The binder covers a surface formed by a strand, a short loop and the adjoining helix of a DUF2249 domain-containing protein from unclassified Gammaproteobacteria. It is a nanobody, numbered sequentially along its chain. All structures and binding outcomes here come from computation, with nothing measured.

Target sequence: MRAKEITLDACDLEPPEPYELATAALKNLQPGEYVRLLIPRQPRILYPWLAEHSFMATTRRINDELFEIFIWAGHDTDTGSEINHMLK

Starting nanobody: QVQLVESGGGLVQTGGSLRLSCAASGRSIYDLLMGWFRQAPGKEREFVSSILVPLGRTFYANSVKGRFTISRDNAKNTVYLQMNSLKAEDTAVYYCAAGIFVSIRTRGPKNYDYWGQGTQVTVSS

In silico complex, binder last:
């Protein structure tokens, strides 16, 4: 996989800290980078923000208290393809 | 890539103060983990302080709590370490570090991807 992962571990954070962390990383996202967000519950306010700012996301439930959310820029189709292939 | 340049080190008497600066270039610090480590001769590099810049959360080694303060100026892309009430045991080379892997586990050097060259702090009686 050629895309570079930016891992954000939000499992020990309190709202709105996961949102603040994720949006800061995405605002500075470089071509070929993607965010992998680890979080204990799905973040309700993040998904509308992603859509509004043209980010794509795929959420994978690891267990009852852990989710992985993969986030990449919608225009970065190479990164998106790599993520989709990885998660197939 | 992130380049880090420390400054502000020097010789100071016990009880004195110094302010270290770490100027970053190549990437904005506003979404990074920024930290300070130090290494005295014959010792391993040890954690001093860190700031998880997006959240403004700060972390300190027990040996420096109450005496050292980490801060940042996002507009200058710079992190500072204000060191007060300096002791002989604070004598070391101080290193600035930056990490793109972000969590509240900030104390290990493995959480940092980029390192400065270091600046000498010497505390004398």
């Amino acid at each position: 996989m050629r895309a570079k992962e930016i891992t954000l571990d939000a499992c020990d954070l309190e709202p709105p800290e996961p949102y603040e962390l994720a949006t800061a990383a995405l605002k500075n996202l470089q071509p070929g980078e993607y965010v992998r967000l680890l979080i204990p519950r799905q973040p309700r306010i993040l998904y509308p923000w992603l859509a509004e700012h043209s980010f794509m996301a795929t959420t994978r439930r690891i267990n009852d208290e852990l989710f992985e959310i993969f986030i990449w820029a919608g225009h970065d189709t190479d990164t998106g393809s790599e993520i989709n292939h990885m998660l197939k | 890539q992130v380049q880090l340049v420390e400054s502000g080190g020097g010789l100071v008497q016990t009880g004195g103060s110094l302010r270290l600066s770490c100027a970053a270039s190549g990437r904005s610090i506003y979404d990074l983990l920024m930290g300070w480590f130090r290494q005295a001769p014959g010792k391993e590099r040890e954690f001093v302080s860190s700031i998880l810049v997006p959240l403004g959360r700060t972390f300190y080694a027990n040996s420096v709590k109450g005496r050292f303060t980490i801060s940042r100026d996002n507009a200058k892309n710079t992190v500072y370490l204000q060191m007060n009430s300096l002791k002989a045991e604070d004598t070391a080379v101080y290193y600035c570090a930056a990490g793109i892997f972000v969590s509240i586990r900030t104390r290990g050097p493995k959480n940092y991807d980029y390192w400065g060259q270091g600046t000498q702090v010497t505390v004398s009686s």

Initially, CDR1 lies against the target's helix around Ala24 and Asn28, CDR2 meets Leu13, Glu17 and Leu21, and CDR3 runs from Lys4 to Asp12. Each round mutates the parent, the best design so far, which stays in place unless a variant improves on it.

In the first round, D113N appears detrimental to predicted binding. The binder's Asp113, in CDR3, has no steady target contact, yet with asparagine the complex cannot be modelled confidently. The contacts offer no explanation, though the charge may help organize the loop.

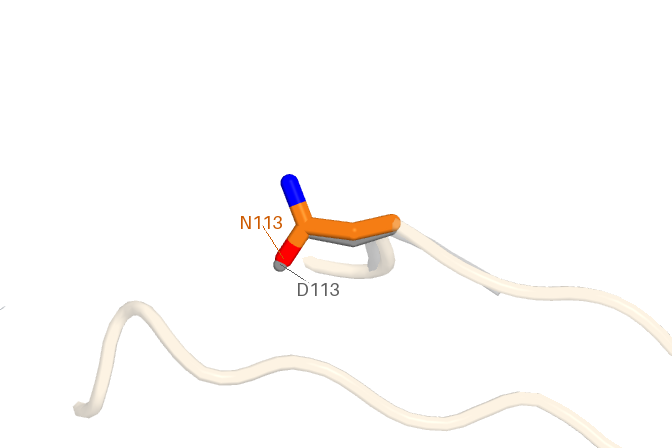
D113N, with no target residue near enough to draw; close-ups show old side chains in gray, new ones in orange and target residues in blue. Throughout, dashed lines are the polar contacts of just the one model drawn; the text counts only contacts that most of the models share.

With L55A and Y114I together, predicted affinity worsens greatly. In the parent, CDR2's Leu55 rests against the target's Leu13 and Glu17, while CDR3's Tyr114 grazes Lys4. The variant has no reliable placement, and either smaller side chain could be responsible.

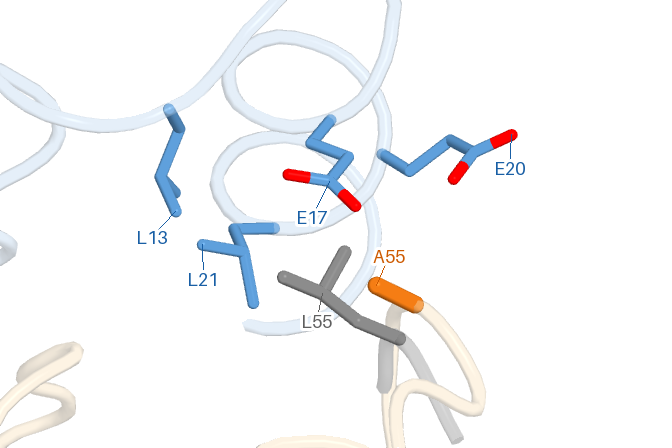
L55A beside target Leu13, Glu17, Glu20 and Leu21.

For L52E, modelled binding deteriorates sharply. Leu52 of CDR2 only brushes the target's Leu21, but glutamate leaves the docking uncertain. A carboxylate probably sits poorly beside a hydrophobic residue on an otherwise acidic helix.

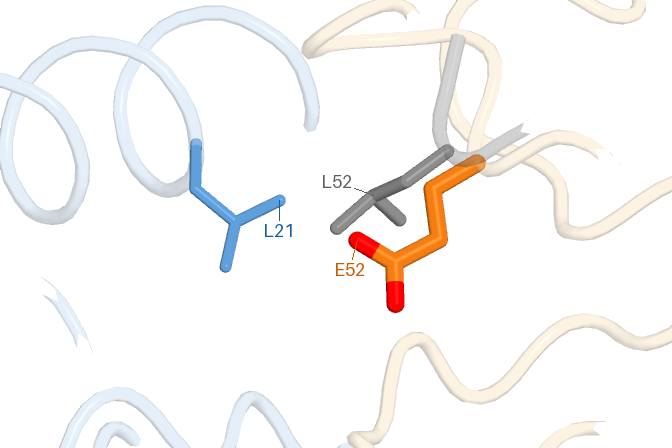
L52E beside target Leu21.

Once D31G is introduced, the predicted interaction strengthens, and this variant becomes the parent. Asp31 of CDR1 lies against the target's Ala24, Ala25 and Asn28 and hydrogen-bonds to Asn28, whereas glycine just skims Ala24 and Asn28. The binder's Tyr30 also loses its hold on Asn28. Lost contacts cannot explain a gain, but burying a charge against alanines may cost more than the hydrogen bond repays.

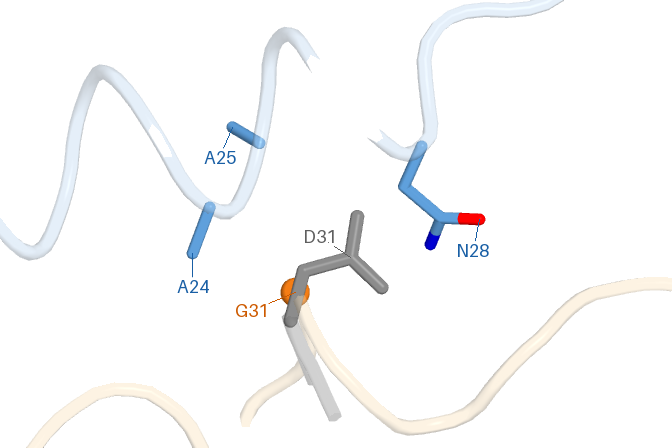
D31G beside target Ala24, Ala25 and Asn28.

The L55I variant is expected to bind worse. The side chain shifts from the target's Leu13 and Glu17 to Glu20 and Leu21. The binder's Tyr30 regains Asn28, but Pro54 leaves Ala24, and hydrogen bonds from Ser28 to target Asn28 and from Tyr114 to target Lys4 disappear. Branching nearer the backbone seems to reseat this parent.

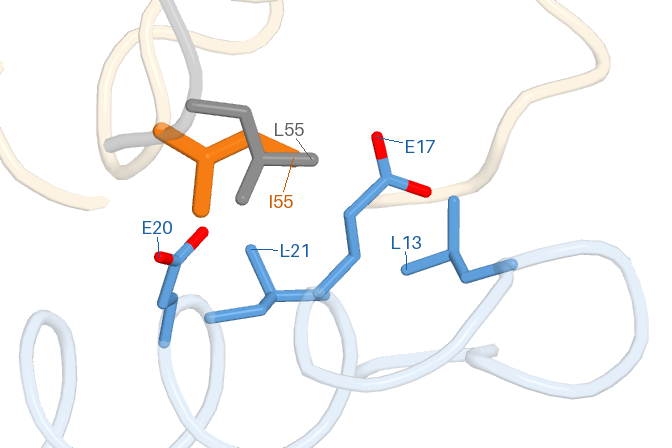
L55I beside target Leu13, Glu17, Glu20 and Leu21.

L55K appears strongly detrimental to predicted binding. Leucine's contacts with the target's Leu13 and Glu17 give way to an unresolved binding mode. Although nearby glutamates might seem to invite lysine, the site apparently prefers nonpolar packing.

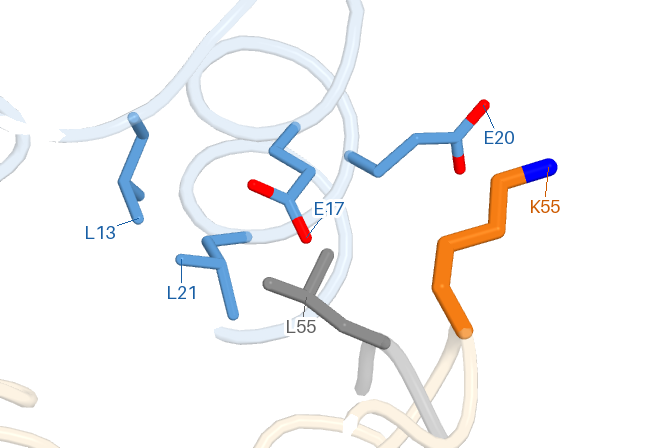
L55K beside target Leu13, Glu17, Glu20 and Leu21.

With S28D and L55D, computed affinity falls steeply. The parent's Ser28, in CDR1, bonds through its backbone to the target's Asn28, and Leu55 covers Leu13 and Glu17. No dependable complex emerges. Repulsion from the acidic target is plausible, but the two mutations cannot be separated.

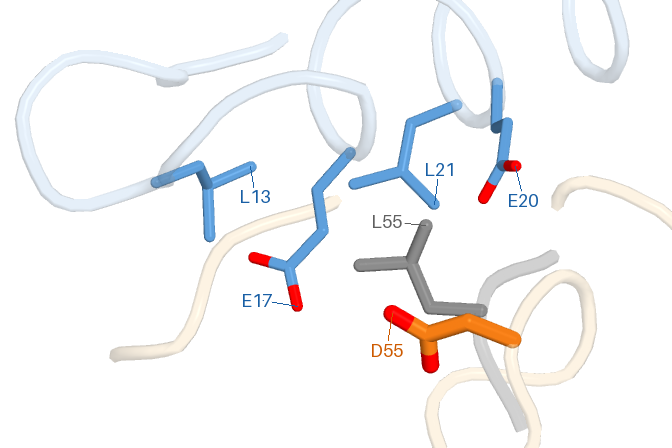
L55D beside target Leu13, Glu17, Glu20 and Leu21.

For R57K, predicted binding holds steady, and the parent is kept. Lysine preserves the salt bridge from CDR2's Arg57 to the target's Glu17, suggesting that either cation serves.

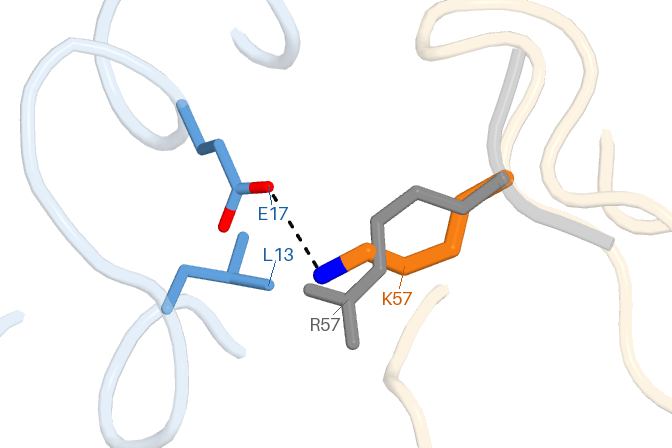
R57K beside target Leu13 and Glu17.

Once P54H and L55F are introduced, the modelled interaction weakens markedly. Pro54 normally meets the target's Leu21 and Ala24, next to Leu55 on Leu13 and Glu17. With two aromatic rings here, the binder finds no convincing position, perhaps because one or both crowd the helix.

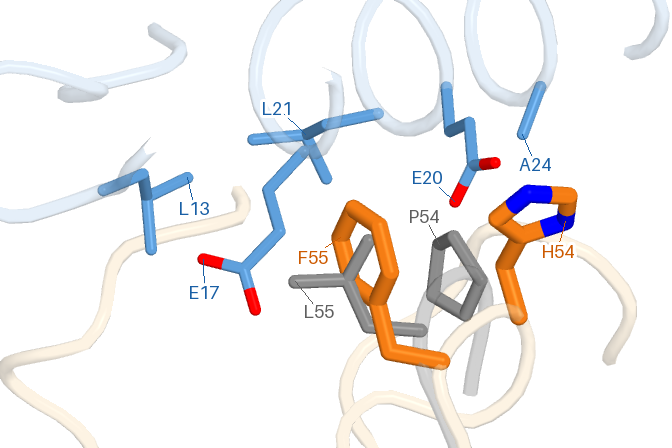
P54H and L55F beside target Leu13, Glu17, Glu20, Leu21 and Ala24.

The I100L variant is predicted to bind far better and becomes the parent. Ile100 of CDR3 only skirts the target strand from Lys4 to Thr7. Leucine settles onto Lys4 and Ile6 and forms a backbone-to-backbone hydrogen bond with Thr7. The binder's Ser103 gains a hydrogen bond to Asp9 and Tyr30 one to Asn28, although Pro54 leaves Leu21. Moving the branch outward probably lets CDR3 pair more closely with the strand.

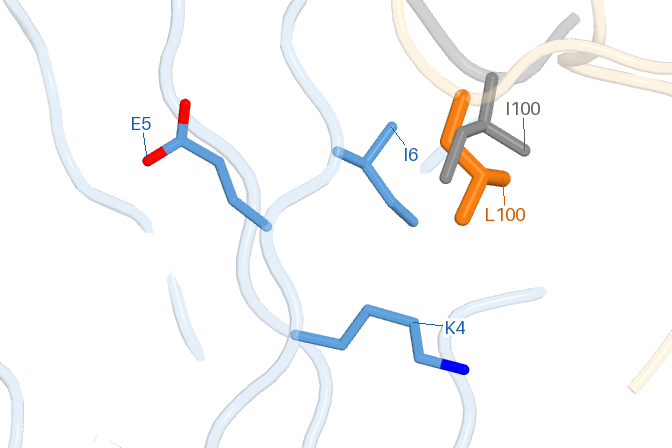
I100L beside target Lys4, Glu5 and Ile6.

S103P appears highly detrimental to predicted binding. Ser103 touches and hydrogen-bonds to the target's Asp9, while proline makes no lasting contact. The binder's Leu100 also loses Ile6 and its bond to Thr7, and Ile104 loses Asp12. Proline lacks both hydroxyl and amide hydrogen, and its rigid ring likely distorts the paired segment.

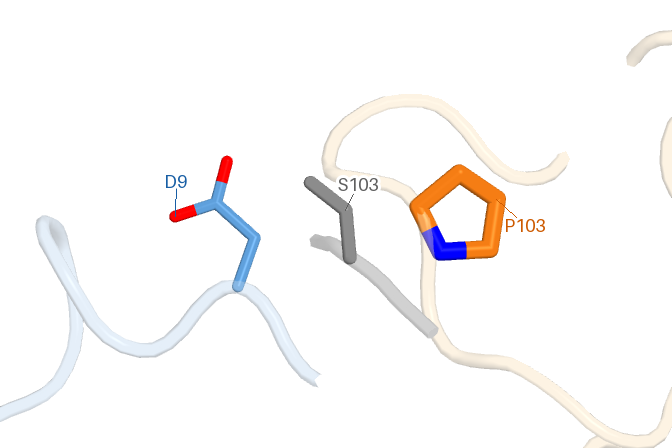
S103P beside target Asp9.

With I104L, expected affinity declines. Ile104 of CDR3 rests on the target's Asp12, and leucine reaches Leu13 as well. The added contact does not account for the decline.

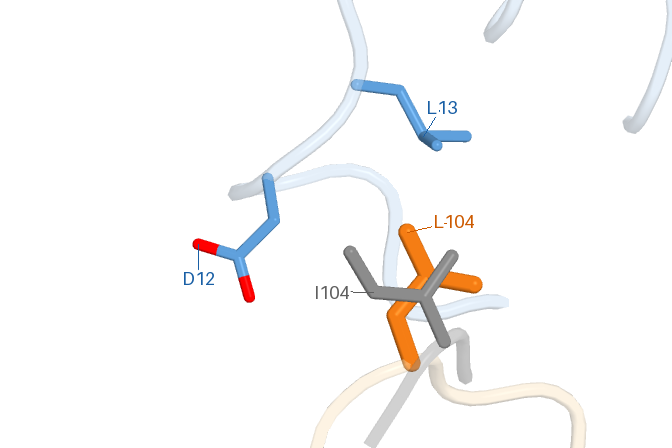
I104L beside target Asp12 and Leu13.

For I104F, modelled binding deteriorates. Phenylalanine likewise touches the target's Leu13 in addition to Asp12. Isoleucine's branching near the backbone may suit this parent's loop better than extra reach does.

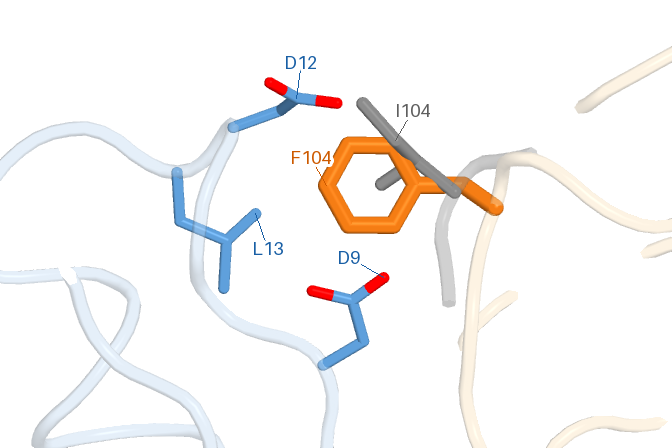
I104F beside target Asp9, Asp12 and Leu13.

Once V102Q is introduced, the predicted interaction remains about the same, so valine stays. Both residues pair through the backbone with the target's Thr7 and Asp9 and lie against Leu8 and Leu21, which may explain the tolerance. The binder's Arg27 gains Gln30 and Pro54 regains Leu21, while Leu100 loses its bond to Thr7 and Ser103 releases Asp9.

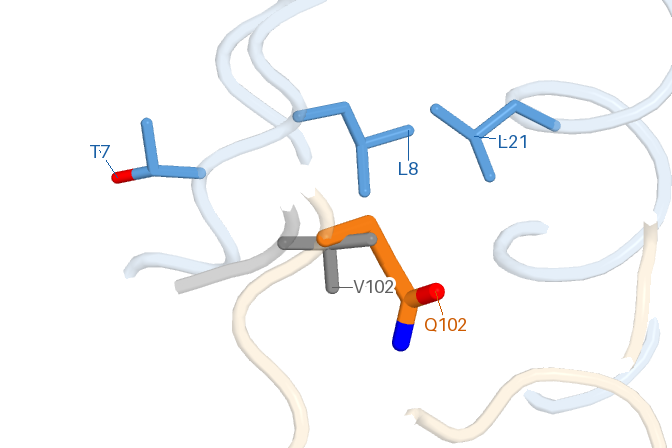
V102Q beside target Thr7, Leu8 and Leu21.

The variant combining G31S and L55I is expected to bind much worse. Serine presses on the target's Ala25, which glycine merely grazes. Isoleucine keeps leucine's contacts with Leu13, Glu17 and Glu20 and adds Leu21, which the binder's Pro54 also reaches. However, Leu100 loses Ile6, Ser103 its bond to Asp9, and Tyr30 its bond to Asn28. Closer helix contact may come at the strand's expense, though neither mutation is isolated on this parent.

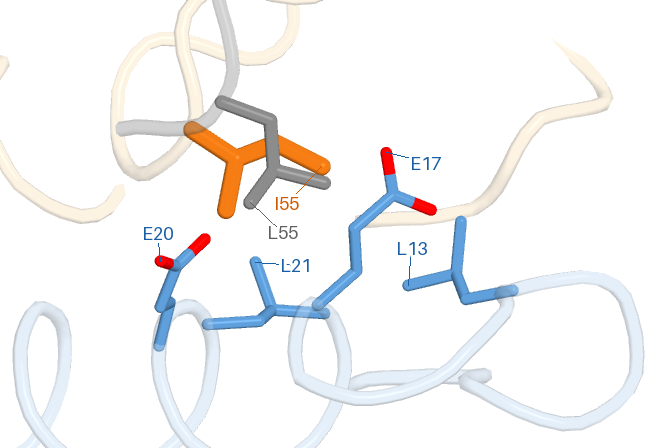
L55I beside target Leu13, Glu17, Glu20 and Leu21.

Together, P54A and F101L appear beneficial to predicted binding, and both pass into the parent. Ala54 meets the target's Leu21 where proline met Ala24, and CDR3's Leu101 retains phenylalanine's contact with Thr7. The binder's Arg27 gains Gln30 and Ser28 settles against Asn28, while Tyr30 loses its bond there. Smaller side chains may ease the fit, but neither mutation can be credited alone.

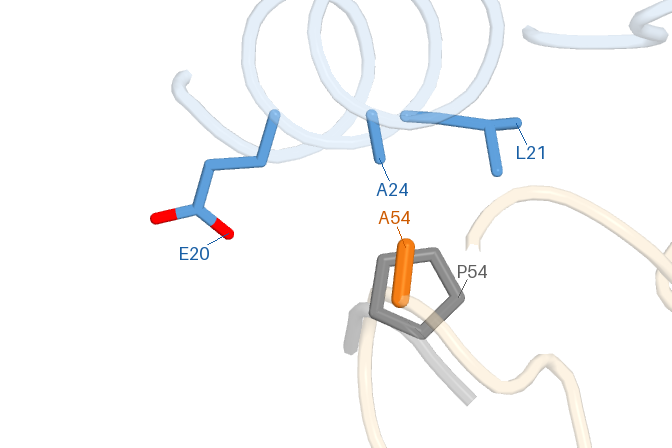
P54A beside target Glu20, Leu21 and Ala24.

With Y30F, computed affinity is maintained, and tyrosine is kept. Either ring covers the target's Ala24, and the binder's Ser28 gains a hydrogen bond to Asn28. The tyrosine hydroxyl seems dispensable.

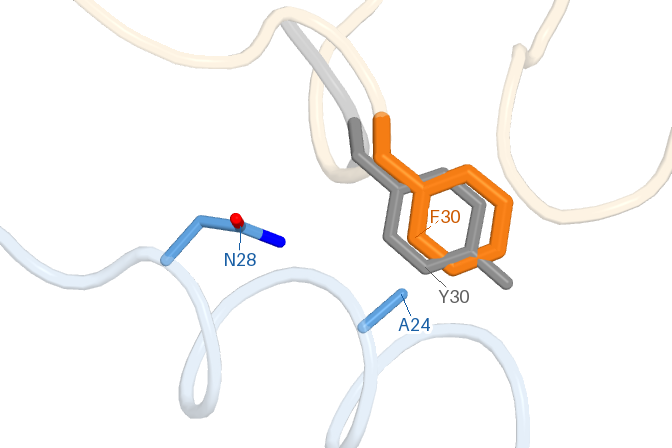
Y30F beside target Ala24 and Asn28.

For L55I with I104L, predicted binding holds steady, leaving the parent in place. Ile55 keeps leucine's contacts with the target's Leu13, Glu17 and Glu20, while position 104 moves from Asp12 to Leu13. Each mutation alone was unfavorable on an earlier parent, so their effects apparently depend on each other or on the surrounding residues.

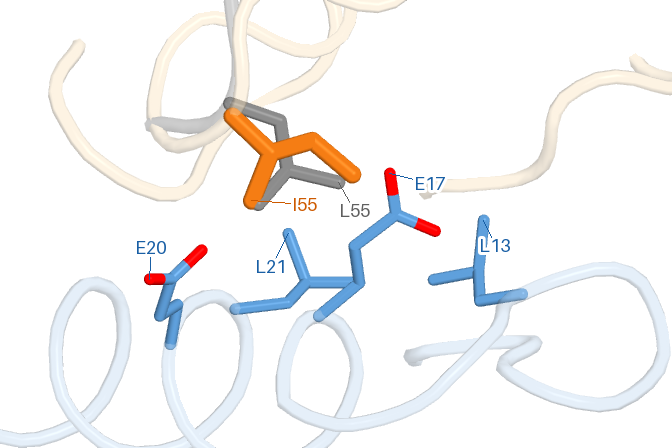
L55I beside target Leu13, Glu17, Glu20 and Leu21.

The best design carries D31G, P54A, I100L and F101L. It has a confidently modelled interface and is predicted to bind far better than the starting nanobody.

Final nanobody: QVQLVESGGGLVQTGGSLRLSCAASGRSIYGLLMGWFRQAPGKEREFVSSILVALGRTFYANSVKGRFTISRDNAKNTVYLQMNSLKAEDTAVYYCAAGLLVSIRTRGPKNYDYWGQGTQVTVSS

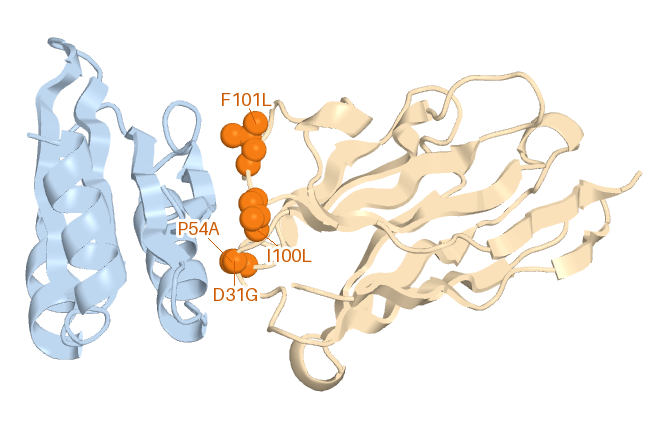
The final complex, with the target in pale blue, the binder in pale orange and side chains that differ from the start as orange spheres.

The predictions favor a CDR3 that pairs with the target's strand. Leu100 covers Lys4 and Ile6, the backbones of positions 100 and 102 bond to Thr7, that of 102 also bonds to Asp9, and Ser103 adds a hydrogen bond there. Position 102 accepts valine or glutamine, while isoleucine is the safest choice at 104.

Along the target's helix, they favor modest nonpolar side chains: leucine at binder positions 52 and 55, alanine at 54 when paired with leucine at 101, and glycine at 31, plus an aromatic ring at 30 over Ala24. Positive charges belong opposite the surrounding acids, with arginine or lysine at 57 facing Glu17. The binder's Arg27 and Arg105, neither of them varied, pair with Glu33 and Asp12.

The models argue against glutamate at 52, charge at 55, aromatic rings at 54 and 55 together, proline at 103, and replacing Asp113 with asparagine. Extra contacts alone are a poor guide to predicted affinity, especially when they accompany a looser hold on the strand.